Designing a minibinder for an acidic surface with greasy patches

How does a small protein grip a surface that is both charged and oily? The target is the NadR/Ttd14 AAA domain-containing protein from Portibacter, possibly just one domain of it. Its site mixes glutamates with lysines, hydrophobic side chains and a loop of exposed backbone. A binder has to cover the greasy parts without leaving the polar groups stripped of water and unpartnered.

The target sequence is: MKKIIITGPESSGKTTLASDLASYYNIDFVKEYARAYLKDIEKNYSFEDVVNIGEGQNQHEKEASQKAEDLLICDTDLLTIKIWLEYKYGRIDEWIESQVNNYRDRIYLLCLPEMEWEADELRENPDDREEIFEIYKENLEFYNLEYHILEGSQAYRKKEAISIIEST

The starting binder, 78 residues long, is: MREEDRELLEEALDIIRDEGAEGLRGRYLRRIMERNPDVPVEFLLRRMAFFFARYAEETGSERARALVARARRALAAR

Computed backbone of the complex, before any changes:
Amino acid sequence: MKKIIITGPESSGKTTLASDLASYYNIDFVKEYARAYLKDIEKNYSFEDVVNIGEGQNQHEKEASQKAEDLLICDTDLLTIKIWLEYKYGRIDEWIESQVNNYRDRIYLLCLPEMEWEADELRENPDDREEIFEIYKENLEFYNLEYHILEGSQAYRKKEAISIIEST
Amino acid sequence: MREEDRELLEEALDIIRDEGAEGLRGRYLRRIMERNPDVPVEFLLRRMAFFFARYAEETGSERARALVARARRALAAR
């Protein structure tokens, strides 16, 4: 069974890619647990909420792994949660760190952030997404996790992702 | 904590301050190093050495290169 993890900064097209691949292979994918969890919690989430999100994400991945036959596609995993805790709080969670440090037999598709706004509307901080992308690369390399960078249009990323999945 | 480890962590923080943070990546590492007193120092040193090895390659910083060499020797001795 191949386990494919789609990861990267916010607004980098991760969920669209996961959905496109799931449709192409006629399977379900493991959704980002944070989306469901935070829907019930307004804007004041805590460090402990993010840890709980990680536990939910991990549990859903385990359940999906037991049902998958040839391929499992995941929209994020605990690497995202680890980076989220460290980026927002500067804090390391022992359980999450232990899980990520033991990760094996996973292939990451790292989505390069794309600009969606015209220049005048880019008063947001697009450098943050690019720096966060580099944080992902650094962590993937630090933990010796196999990854492939996806860039370009969504159609091109889908084509490249399929090529990677079928050649491994 | 060994005094050598404290000196390595302090020098790492000094480099980030003195040579300027590289945007969010420098801030990211600094916050991790400052906010996790209960994390094993060996882990913090490995994270630090990995970051500064890349930083030295990107910037040519000899100070960072020297720090990496010191940290790797200290970790290898354990």

All structures and outcomes here come from computer predictions evaluated at the interface, not from measurement. Every swap is in the binder, and each design is compared with the working design, the best one so far.

What does E22→D do? The binder's E22 sits in a loop and has no lasting contact with the target. The swap is predicted to be helpful, and D22 enters the working design. Aspartate keeps the charge on a shorter side chain and makes no lasting contact either, so the contacts do not explain the gain.

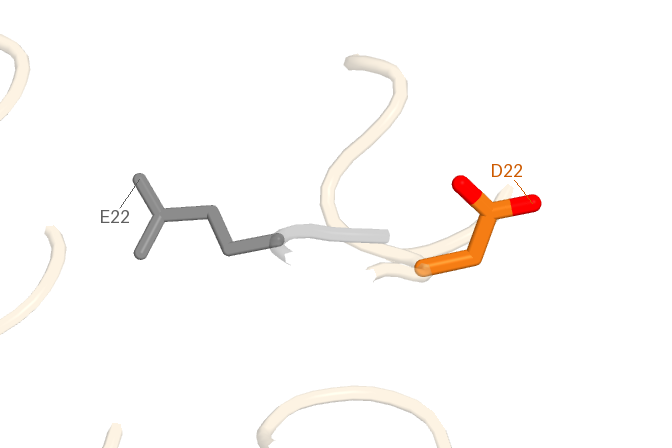
E22→D, with the old binder laid onto the new pose and no target residue near enough to draw; close-ups show the old side chain in gray, the new one in orange and target residues in blue. Throughout, dashed lines are the polar contacts of just the one model drawn; the description keeps to bonds found in a majority of the models.

How about N36→D + L44→Y? The binder's loop residue N36 hydrogen-bonds to the backbone of target G90 and I92 and rests against R91 and I92, while L44, in helix 3, only grazes I92. Computed binding goes down sharply, and the pair is dropped. Y44 now packs against target I92, but D36 has lost the hydrogen bonds. Aspartate lacks asparagine's amide donor, a plausible cause, although the bulkier Y44 could share the blame.

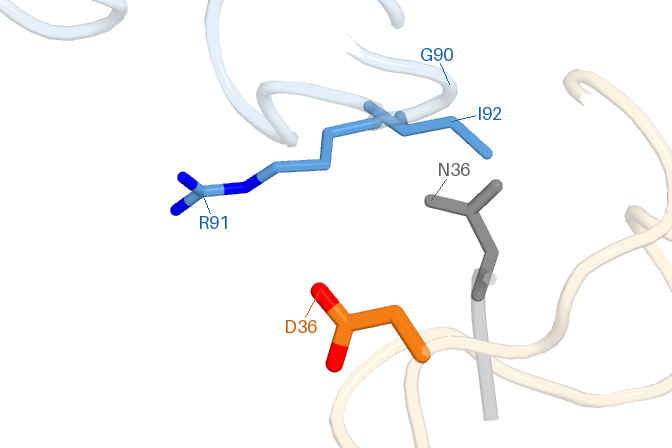
N36→D beside target G90, R91 and I92.

What happens with R31→H? From helix 2, the binder's R31 hydrogen-bonds to the backbone of target Y87. Predicted binding is weaker, so R31 stays. Histidine lies against target G90 and makes no bond to Y87. Its short, stiff side chain may fit this spot less well than a long, flexible one.

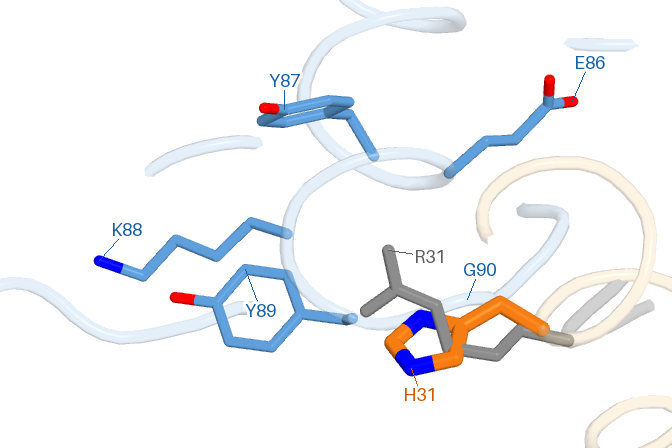
R31→H with the target stretch from E86 to G90.

Where does F43→Y + F50→P lead? Both binder rings are in helix 3: F43 touches target I92, E97 and F142, and F50 lies against E138, E141 and F142. Computed binding is about the same, and the working design is unchanged. Y43 hydrogen-bonds to target E97 and Y143, while P50 loses hold of the target and binder R54 loses its salt bridge to E141. Proline also tends to disturb helices, so a gain and a loss may be cancelling.

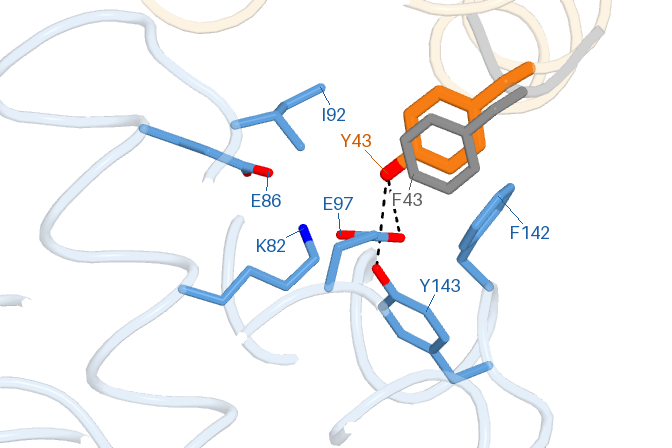
F43→Y among target K82, E86, I92, E97, F142 and Y143.

What about R31→V, again replacing the arginine that bonds to the backbone of target Y87? This is predicted to be very harmful and is not kept. Valine only brushes target G90, and binder Y28 loses its hydrogen bond to N139. Short and branched near the backbone, valine has little reach and is a mediocre helix former, so it may unsettle the seating of helix 2.

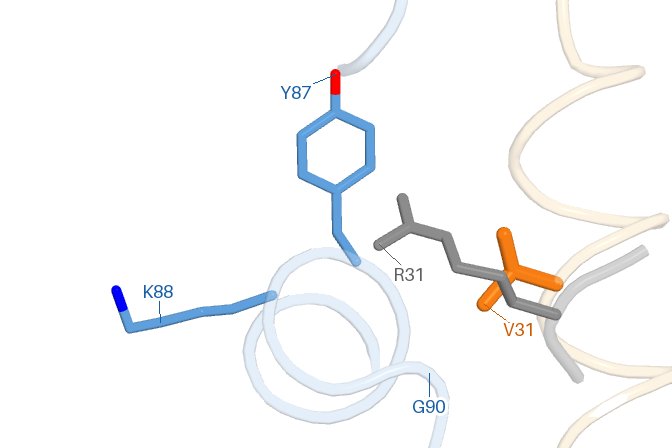
R31→V near target Y87, K88 and G90.

How does R47→T fare? The binder's R47, in helix 3, forms a salt bridge with target E86 and leans on F142, though it also sits near the like charge of K82. Predicted binding is far weaker, and R47 remains. The prediction gives no trustworthy pose, so new contacts cannot be read. Threonine presumably offers neither the reach nor the charge to pair with the target's glutamates.

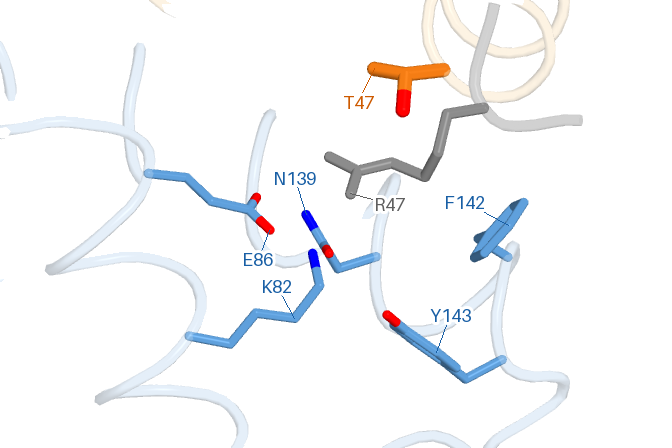
R47→T with target K82, E86, N139, F142 and Y143.

What follows from Y28→H + R31→S? The binder's Y28, in helix 2, hydrogen-bonds to target E86 and N139 and packs against E86, Y87 and I135; R31 bonds to the Y87 backbone. Computed binding drops steeply, and neither swap is kept. H28 still touches E86 and I135 but makes neither hydrogen bond, and S31 hardly reaches G90. Both side chains are probably too short for their former partners, but their shares of the loss cannot be separated.

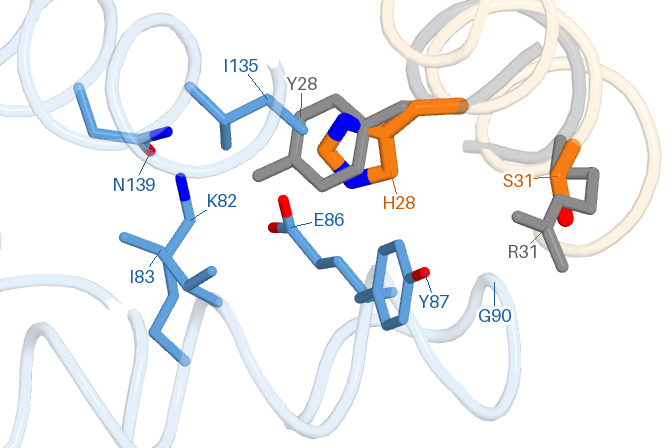
Y28→H + R31→S with target residues including E86, Y87, G90, I135 and N139.

And V39→L + R47→I? The binder's loop residue V39 rests on target I92, while R47 pairs with E86 and touches F142. The combination is predicted to be strongly harmful and is set aside. L39 still meets I92 and I47 still meets F142, but the salt bridge is gone, as is the bond from binder Y28 to target N139. Together with the threonine result, this suggests that position 47 needs more than greasy contact, though L39 may contribute.

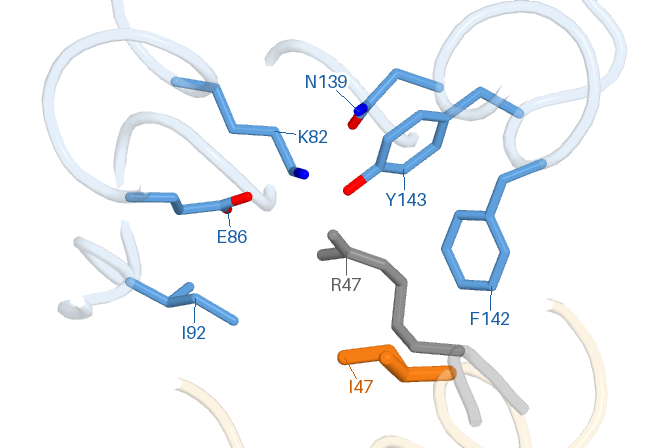
R47→I with target K82, E86, I92, N139, F142 and Y143.

What comes of L24→Y? In helix 2, the binder's L24 nestles against target Y87, D128, E131 and I135. Predicted binding is weaker, so leucine stays. Y24 lies on target E131, E134 and I135, and binder R27 gains a salt bridge to E131. However, binder Y28 loses its packing on Y87 and its bond to N139. The larger ring may nudge its neighbor out of place.

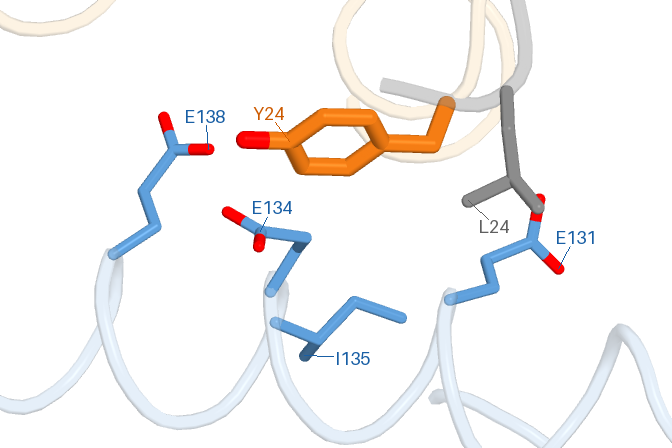
L24→Y, with the old binder laid onto the new pose, beside target E131, E134, I135 and E138.

What does F43→Y do alone, where the binder's phenylalanine touches target I92, E97 and F142? Computed binding goes up, and Y43 joins D22 in the working design. Tyrosine keeps that packing and adds a hydrogen bond to target Y143. A ring tipped with a hydroxyl seems well suited to a greasy patch with a polar rim. The result also suggests that F50→P offset this benefit in the earlier pair.

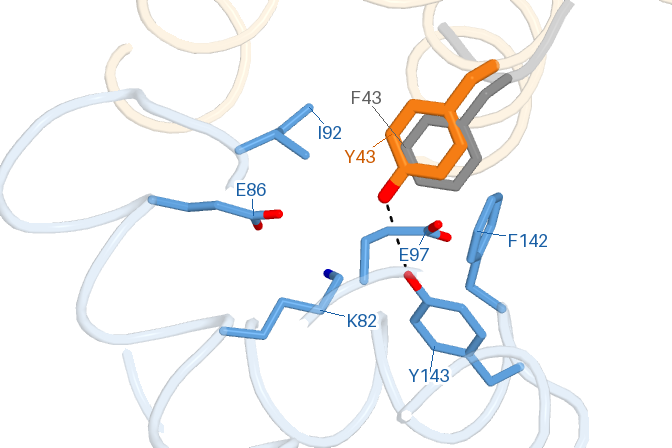
F43→Y with target K82, E86, I92, E97, F142 and Y143.

How does R31→M + R46→K turn out? The binder's R31 bonds to the backbone of target Y87, and R46, in helix 3, rests on F142. Predicted binding is stronger, and both swaps are carried forward. K46 keeps the F142 contact, while M31 only skims E86. Binder R25 shifts its salt bridge from target E131 to E134, coming near K137.

Neither swap can be credited alone, but the Y87 bond is evidently dispensable in this setting. Unlike histidine, valine and serine, methionine is long and flexible like arginine, which may be what position 31 favors.

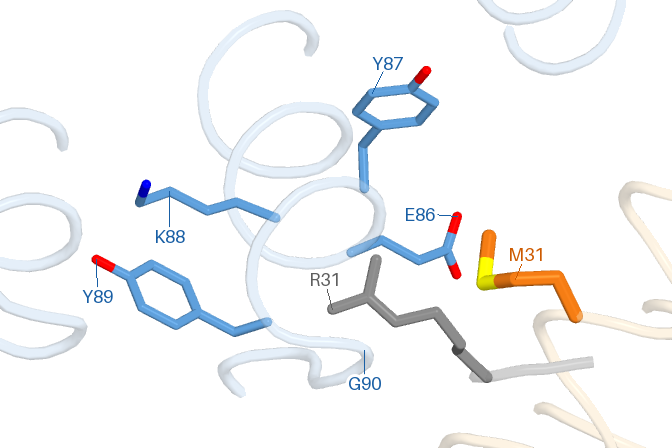
R31→M with the target stretch from E86 to G90.

What is the effect of R25→Q? The binder's R25, in helix 2, now forms salt bridges with target E134 and E141 and packs on E134 and E138, close to the positive K137. The swap is predicted to be harmless but brings no real gain, so R25 stays. Glutamine hydrogen-bonds to the E134 backbone and still touches E138. Binder R27 picks up target E131, while Y28 loses its bond to N139. New contacts and relief from K137 may balance what is lost.

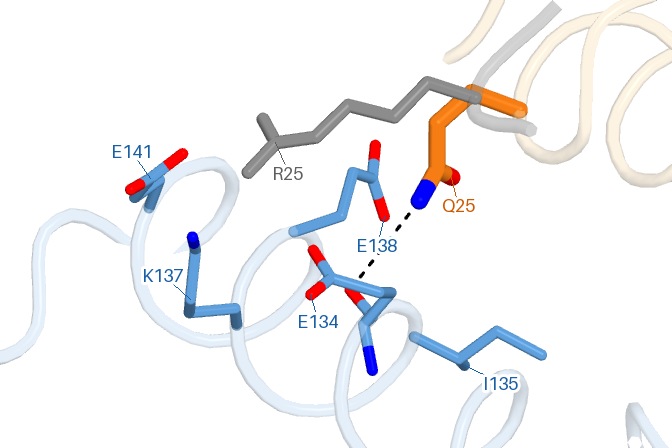
R25→Q beside target E134, I135, K137, E138 and E141.

What about D22→E, at the binder loop position that has no lasting target contact? Computed binding goes down, and D22 is retained. The glutamate finds no stable partner either. This agrees with the earlier preference for aspartate, which might reflect loop shape, but the interface offers no explanation.

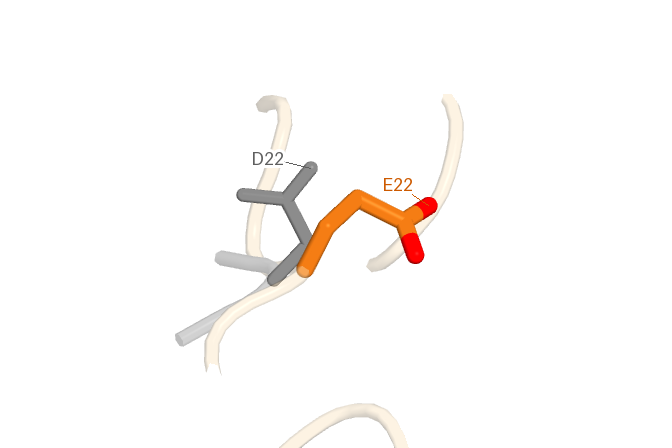
D22→E, with no target residue close enough to draw.

How does R25→A do, replacing the binder arginine that pairs with target E134 and E141 and lies on E138? It is predicted to be harmful and is not adopted. Alanine scarcely touches E138. Since glutamine is tolerated, the likely requirement is a polar side chain with reach, charged or not.

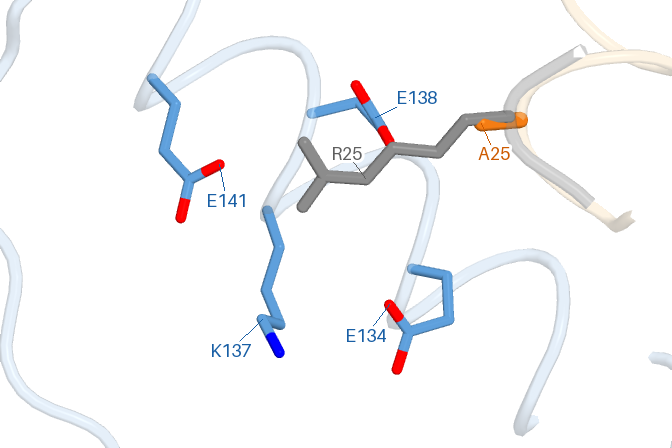
R25→A facing target E134, K137, E138 and E141.

What happens with R35→L? The binder's R35, in helix 2, makes only glancing contact with target G90 in the working design. Predicted binding is weaker, and R35 stays. Leucine makes the same faint contact, so the contacts do not account for the loss. A positive charge may simply suit this acidic target better than an exposed greasy group.

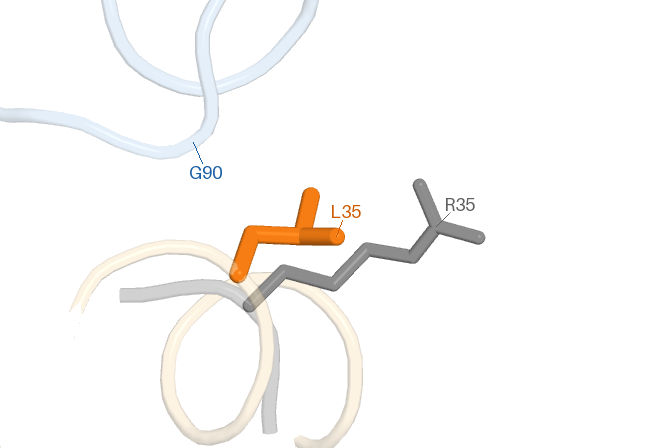
R35→L near target G90.

The best design overall carries E22→D + R31→M + F43→Y + R46→K. Its predicted binding is far stronger than that of the start, and its interface is modelled with confidence.

Its sequence is: MREEDRELLEEALDIIRDEGADGLRGRYLRMIMERNPDVPVEYLLKRMAFFFARYAEETGSERARALVARARRALAAR

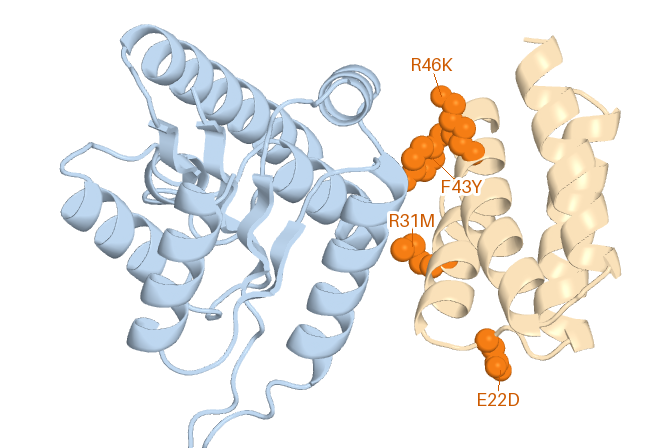
The whole final complex, with the target in pale blue, the binder in pale orange and side chains that differ from the start as orange spheres.

So what does this target want? The predictions favor tyrosines at binder positions 28 and 43, where a ring can pack and a hydroxyl can bond. In the final model Y28 covers target I135 and bonds to E86 and N139, while Y43 lies on I92 and bonds to K82 and E86. They also favor arginine at 47, which now pairs with target E138, bonds to N139 and touches F142. Exact partners shift between models, so the kind of side chain is the safer lesson.

Around this core, the favored binder keeps leucine at 24, a long polar residue at 25 and an amide at 36 for the target's loop backbone. F50 and K46 rest on target F142, and R54 pairs with E141. The predictions also prefer a long, flexible residue at 31, aspartate at 22 and arginine at 35, for less clear reasons. They argue against short or uncharged replacements at 47, shortening 31, alanine at 25 and a bulky ring at 24. More tentatively, since these swaps come only in pairs, they disfavor histidine at 28, aspartate at 36 and proline at 50.